# A nanobody against a MerR family regulator

One arginine on a helix of the target, a MerR family transcriptional regulator from Solirubrobacterales, meets two aspartates of the starting nanobody at once. All structures and outcomes here are computed, with no assay behind them.

Target: MEEHITVAEVARRTEFAVSHIRYYERAGLLPHPLRIGRQLRYPISVLDRIRGIAEAREAGLSLAEIRELSELRERLAARRPMAVAHRPAR

Starting nanobody: QVQLQESGGGLVQAGDSLRLSCAASGRTFSNGAMGWFRQAPGKEREFVAASNKGTYYADSVKGRFTISRNNAKNTVYLQMNSLKPEDTAVYYCVAAVYSGDFEPSDEFDYDYWGQGTQVTVSS

The predicted pose of the binder on its target:
Amino acid sequence: MEEHITVAEVARRTEFAVSHIRYYERAGLLPHPLRIGRQLRYPISVLDRIRGIAEAREAGLSLAEIRELSELRERLAARRPMAVAHRPAR
Amino acid sequence: QVQLQESGGGLVQAGDSLRLSCAASGRTFSNGAMGWFRQAPGKEREFVAASNKGTYYADSVKGRFTISRNNAKNTVYLQMNSLKPEDTAVYYCVAAVYSGDFEPSDEFDYDYWGQGTQVTVSS
């Protein structure tokens, strides 16, 4: 199982507000956290995902475009045949 | 440094009204959410009310409590009418920088918490 860290730790390491991280999660850009007691915990890979989102937003991409790129990247990493579903969200 | 400072708590009798205030300093929350949670002795924190573009209330206070904001003063208010002994709790001001698609009743959707103000409603 991938290491999980608290949302507070994610916020500290990425310099994002917790509410901003929660917003990205609800927008489908981050995986859902584990709820353990009085803590939310995200897989540690979320750090790189947040940094990638920040990079894409700086480049002018919409959240819908970022989600589409993330889906494509996952399929490339899995080495599956390329079947990109276009999903414009406005 | 962000701070939330509650005021207006106290001891009242059932049926009375109180108005809580919470002034934020260190940053503005005009594009986010501000709100209130409470915790009675021996109980878990529970959502009371929140305000962003809309307003949200826990079922237990709907119709009796009214939340309002003054964005120019970076302040949120909770008007509490028809108070009951079960409203006795420490009331915490909460604030979130981002409130898009937030869940107002989820304590994990808020970035900042005040120190709390005691409200005691005697029978």

Numbering is sequential along each chain, not by an antibody scheme. The arginine is the target's Arg22, and its partners, Asp106 and Asp109, lie in the binder's CDR3 loop. Every mutation is in the binder, and in CDR3 unless noted. Each trial is compared with the working design, the best so far.

## Trial 1: Glu103→Trp

Glu103 only grazes the target's Arg26. The variant is predicted to enhance affinity and becomes the working design. Trp103 hydrogen-bonds to Arg26 through the backbone, and neighboring Phe102 now rests on the target's Tyr23, Arg26 and Ala27, though Tyr98 stops packing on its Ser19. The gain probably comes from reseating the loop.

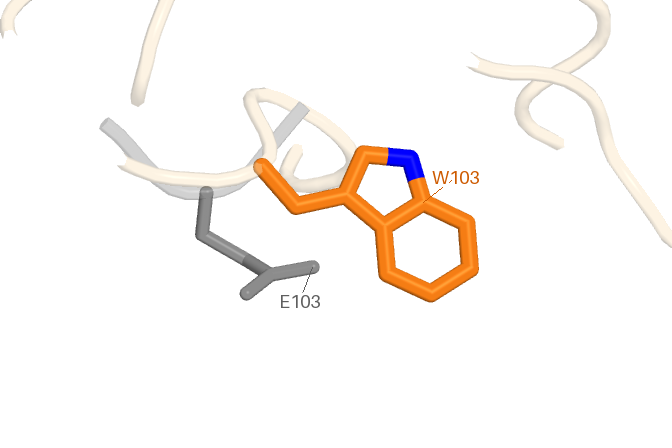
Glu103→Trp, old binder laid onto the new pose, with the old side chain gray and the new orange; target residues, blue elsewhere, are too distant to draw. Here and below, any dashes link polar atoms that lie close in one sampled model; some don't hold up in repeat predictions, and the text doesn't count them.

## Trial 2: Ala96→Thr + Pro104→Arg

Ala96 brushes the target's Ser19, and Pro104 its Arg26. The modeled complex suggests that the pair greatly loosens binding. Arg104 puts positive charge beside Arg26, while binder residues 97 and 98 lose their backbone hydrogen bonds to Ser19. Repulsion and a shifted loop could both contribute.

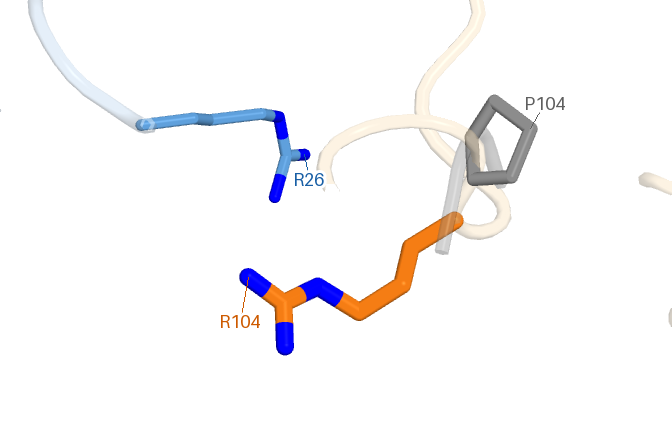
Pro104→Arg near target Arg26, old binder laid onto the new pose.

## Trial 3: Gly100→Ala

Gly100 hardly reaches the target's Tyr23. With alanine in place, predicted binding is weaker. Ala100 packs on Tyr23, but Phe102 leaves both that ring and the target's Ala27. Even a small side chain may crowd this part of the loop.

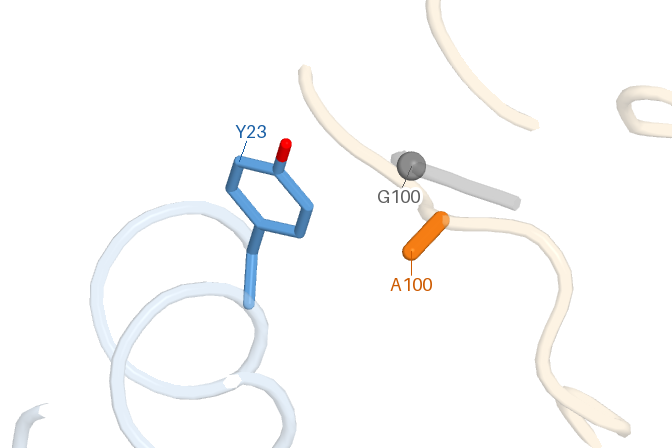
Gly100→Ala beside target Tyr23.

## Trial 4: Tyr98→His + Gly100→Asn

Tyr98 makes a backbone hydrogen bond to the target's Ser19 and lies against its His20 and Tyr23, which Gly100 skims. In this variant, the modeled association is weaker. His98 keeps those contacts and Asn100 packs on Tyr23, while Phe108 loses the target's Arg38. This fits a preference for glycine at 100, though either mutation could be responsible.

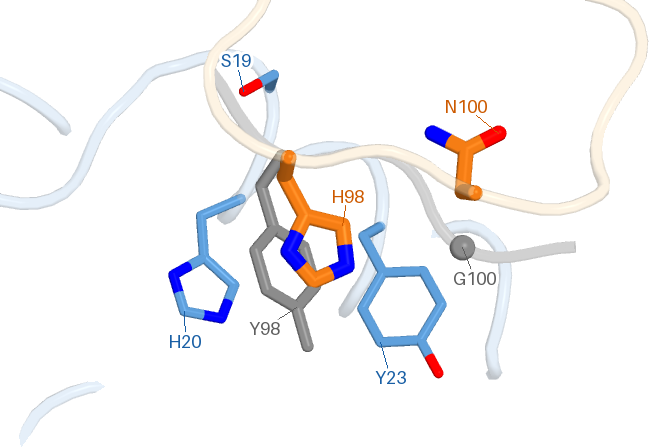
Tyr98→His + Gly100→Asn with target Ser19, His20 and Tyr23.

## Trial 5: Ala96→Gly + Phe102→Tyr

Ala96 makes slight contact with the target's Ser19, and Phe102 covers its Tyr23, Arg26 and Ala27. For this variant, the interface is predicted to bind better, and both mutations join the working design.

Tyr102 retains Tyr23 and Arg26, Phe108 gains the target's Val7, and the binder's framework Arg45 leaves the like-charged target Arg38. Trp103 loses its hydrogen bond. Better seating of Phe108 may help, but neither mutation can be credited alone.

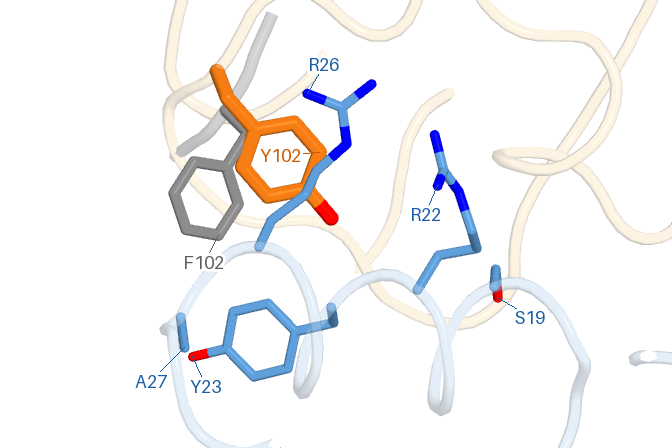
Phe102→Tyr among target Ser19, Arg22, Tyr23, Arg26 and Ala27.

## Trial 6: Tyr102→His + Asp109→Glu

Tyr102 rests on the target's Tyr23 and Arg26, and Asp109 forms salt bridges with its Arg22 and Arg26. The variant is predicted to lower affinity sharply. No reliable pose emerges, so new contacts cannot be read. Glutamate preserves the charge, which leaves its extra length or the smaller ring at 102 as plausible causes.

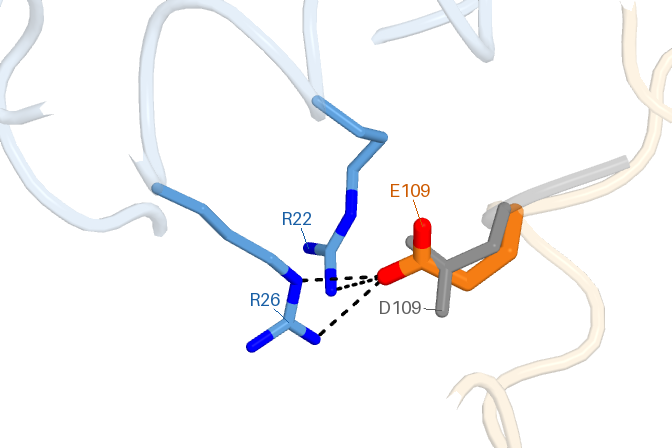
Asp109→Glu with target Arg22 and Arg26.

## Trial 7: Tyr98→Gly + Ser99→Lys

Tyr98 engages the target's Ser19, His20 and Tyr23, while Ser99 just reaches Tyr23. Modeling suggests that the pair loosens binding substantially. Lys99 packs on Tyr23, but Gly98 loses the ring's packing and the backbone hydrogen bond, and Val97 leaves the target's Ala17. The missing ring is a likely cause, perhaps compounded by added positive charge.

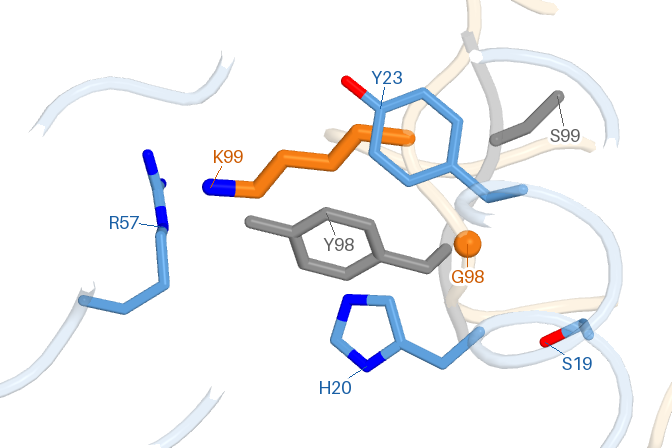
Tyr98→Gly + Ser99→Lys with target Ser19, His20, Tyr23 and Arg57.

## Trial 8: Val97→Phe + Tyr102→Gln

Val97 sits on the target's Ala17 and hydrogen-bonds through the backbone to its Ser19; Tyr102 lies on its Tyr23 and Arg26. With both mutations in place, predicted binding is far weaker. Phe97 only skims Ser19, and Gln102 only skims Arg26. Phenylalanine may be too bulky here, and glutamine lacks a ring to lay against Tyr23.

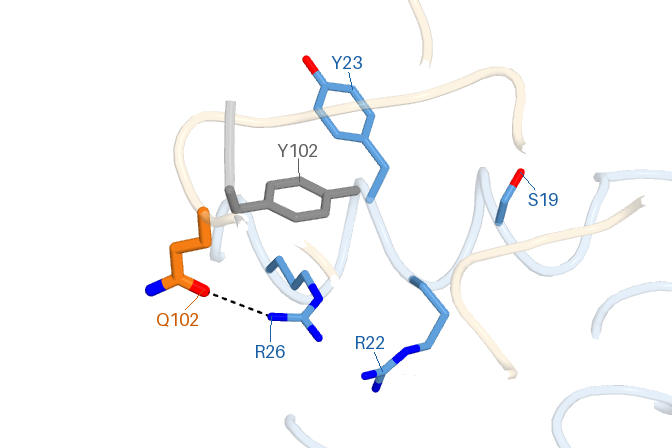
Tyr102→Gln with target Ser19, Arg22, Tyr23 and Arg26.

## Trial 9: Tyr98→Asp

Tyr98 bonds to the target's Ser19 and packs on its His20 and Tyr23. In the aspartate variant, the computed association is weaker. Asp98 keeps all three partners and adds a hydrogen bond to His20, so the contacts do not explain the loss. A broad ring may suit these aromatic neighbors better than a carboxylate, which is costly to strip of water.

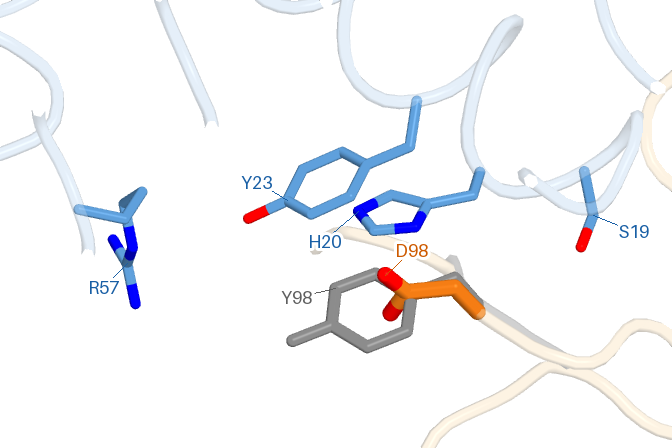
Tyr98→Asp with target Ser19, His20, Tyr23 and Arg57.

## Trial 10: Tyr102→Leu + Phe108→Gly

Tyr102 lies on the target's Tyr23 and Arg26, and Phe108 nestles among its Val7, Arg22, Arg38, Gln39 and Leu40. For this variant, the interface is predicted to bind much worse. There is no dependable pose; removing two rings probably takes away too much packing.

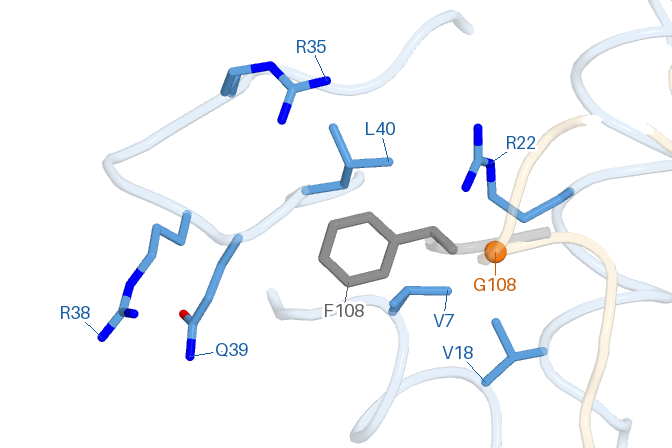
Phe108→Gly with target Val7, Val18, Arg22, Arg35, Arg38, Gln39 and Leu40.

## Trial 11: Ser99→Arg + Asp106→Gly

Ser99 grazes the target's Tyr23, and Asp106 pairs with its Arg22 and Arg35. The variant is predicted to lower affinity greatly, and its placement is uncertain. Both mutations make the loop more positive, which plausibly works against an arginine-rich site.

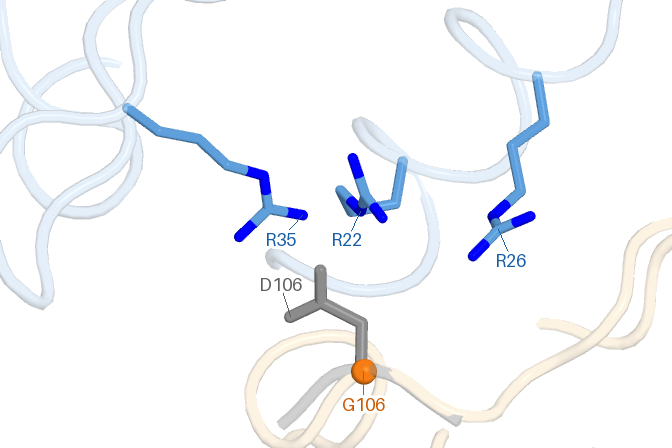
Asp106→Gly, the variant laid onto the earlier pose, with target Arg22, Arg26 and Arg35.

## Trial 12: Val97→Ile

Val97 contacts the target's Ala17 and Ser19. The modeled complex suggests that isoleucine leaves binding essentially unchanged, so valine stays. Ile97 loses Ala17 but keeps the backbone hydrogen bond to Ser19, which may be the more important contact.

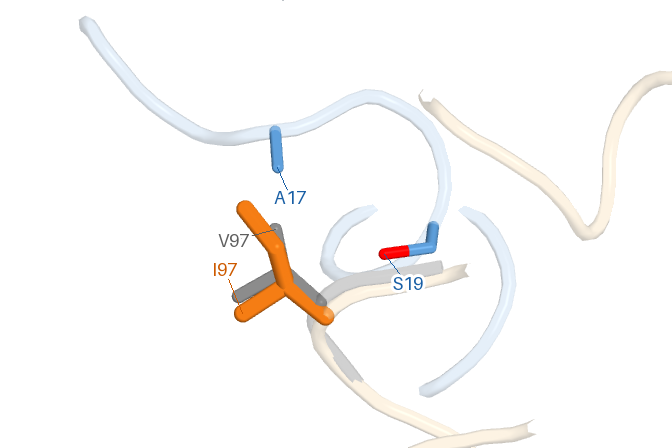
Val97→Ile with target Ala17 and Ser19.

## Trial 13: Phe108→Gly

Phe108 packs against the target's Val7, Arg22, Arg38, Gln39 and Leu40. With glycine as the only change, predicted binding is much weaker. Gly108 merely brushes the target's Val18 and Arg22, and binder Arg45 again approaches Arg38. Trp103 and Asp106 regain bonds to the target's Arg26, but these apparently cannot replace the ring's packing.

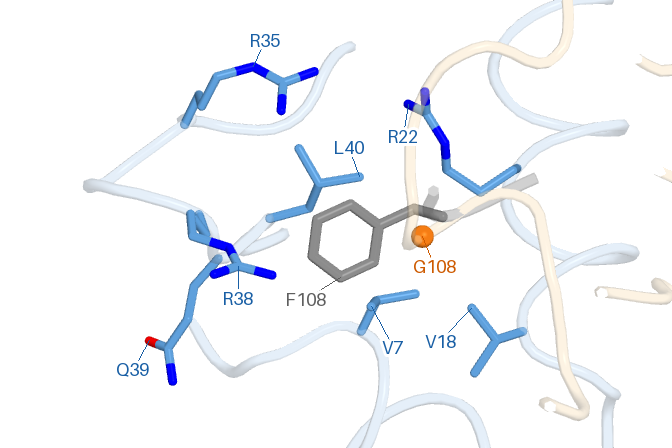
Phe108→Gly alone, with target Val7, Val18, Arg22, Arg35, Arg38, Gln39 and Leu40.

## Trial 14: Phe108→Glu

Phe108 occupies the same patch, between the target's Val7, Arg22 and residues 38 to 40. In the glutamate variant, the modeled association is weaker, though the drop is smaller than with glycine. Glu108 still packs on Val7, Gln39 and Leu40 and hydrogen-bonds to the Leu40 backbone, but no longer packs on either arginine. Despite the positive charges nearby, this spot seems to favor nonpolar bulk.

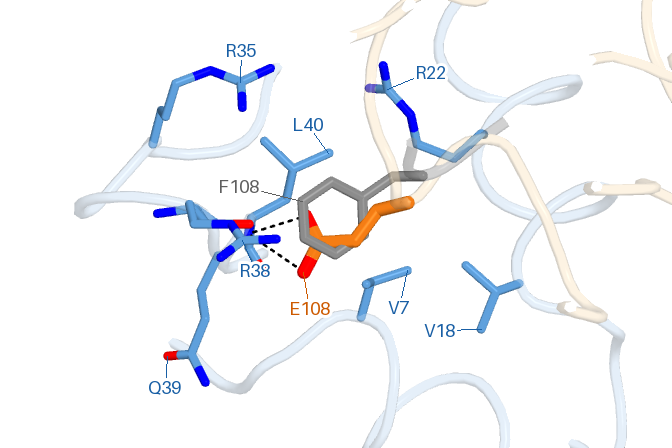
Phe108→Glu with target Val7, Val18, Arg22, Arg35, Arg38, Gln39 and Leu40.

## Trial 15: Tyr98→Trp + Asp109→Thr

Tyr98 contacts the target's Ser19, His20 and Tyr23, and Asp109 bridges its Arg22 and Arg26. For this variant, the interface is expected to bind far worse, and no trustworthy pose results. Threonine cannot form the salt bridges, and the larger ring may also fit poorly.

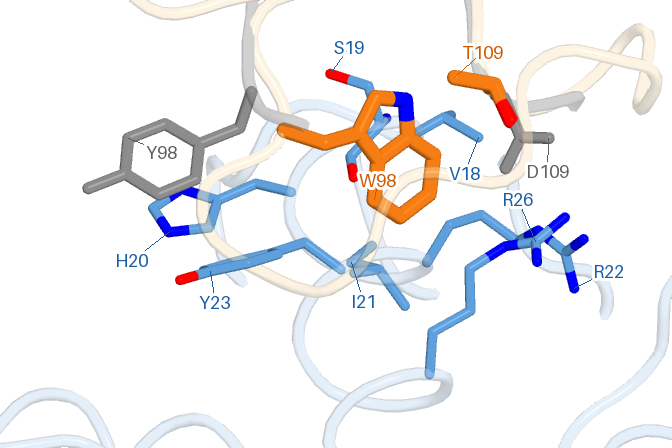
Tyr98→Trp + Asp109→Thr, laid onto the earlier pose, with target residues Val18 through Tyr23 and Arg26.

## Trial 16: Tyr98→Leu + Asp106→Asn

Tyr98 lies on the target's His20 and Tyr23, and Asp106 forms salt bridges with its Arg22 and Arg35. The variant is predicted to lower affinity steeply, and the model cannot place it with confidence. Asparagine keeps aspartate's shape without its charge, which points to electrostatics, but the lost ring is an equally possible cause.

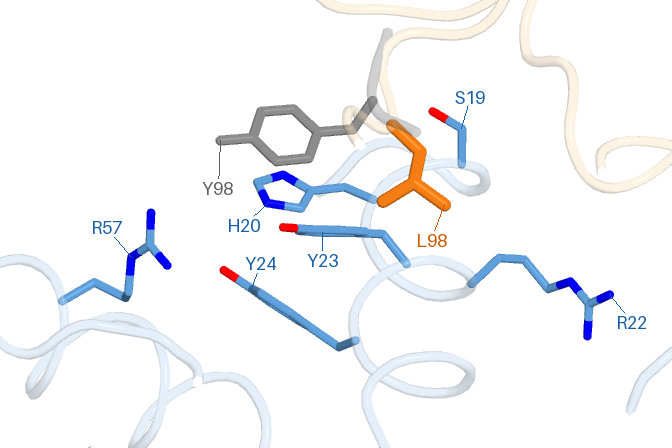
Tyr98→Leu, laid onto the earlier pose, with target Ser19, His20, Arg22, Tyr23, Tyr24 and Arg57.

## Trial 17: Phe29→Leu + Trp103→Leu

Phe29, in CDR1, has no steady contact with the target, and Trp103 now only grazes the target's Arg26. The modeled complex suggests that the pair tightens binding, and both are kept. Leu103 restores the backbone hydrogen bond to Arg26, while Leu29 also makes no lasting contact. Position 103 may act through loop shape, though an indirect effect of Leu29 cannot be excluded.

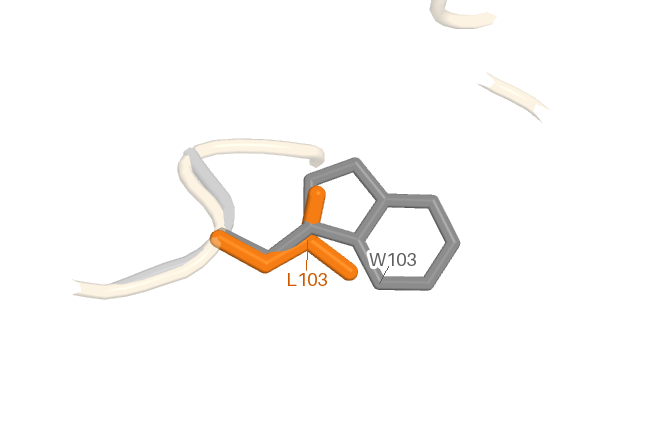
Trp103→Leu, with no target residue near enough to draw.

## The final design

The best design overall carries Phe29→Leu + Ala96→Gly + Phe102→Tyr + Glu103→Leu. It is predicted to bind far better than the start, with a confidently modeled interface.

Final nanobody: QVQLQESGGGLVQAGDSLRLSCAASGRTLSNGAMGWFRQAPGKEREFVAASNKGTYYADSVKGRFTISRNNAKNTVYLQMNSLKPEDTAVYYCVAGVYSGDYLPSDEFDYDYWGQGTQVTVSS

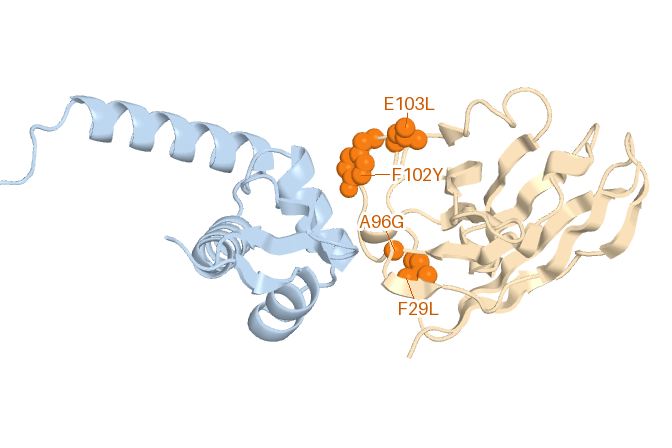
The final complex, target pale blue and binder pale orange, with side chains that differ from the start as orange spheres.

## What this target wants

The predictions favor a CDR3 that combines aromatic packing with well-placed acids. Binder Phe108 covers the patch around the target's Val7 and Leu40, Tyr98 lies on its His20 and Tyr23, and Tyr102 on its Tyr23 and Arg26. Single mutations support the rings at 98 and 108; the evidence at 102 comes from pairs.

Binder Asp106 and Asp109 meet the target's Arg22, Arg26 and Arg35. Every variant replacing either is predicted to bind far worse, although each also carries a second mutation. The target's Ser19 takes hydrogen bonds from the backbone at binder positions 97 and 98 and from Asp111, which is never varied.

The predictions also favor valine or isoleucine at 97, glycine at 100, and a nonpolar residue at 103 over the original glutamate. They argue against trading the rings at 98 and 108 for small or acidic side chains and, less directly, against adding positive charge to the loop.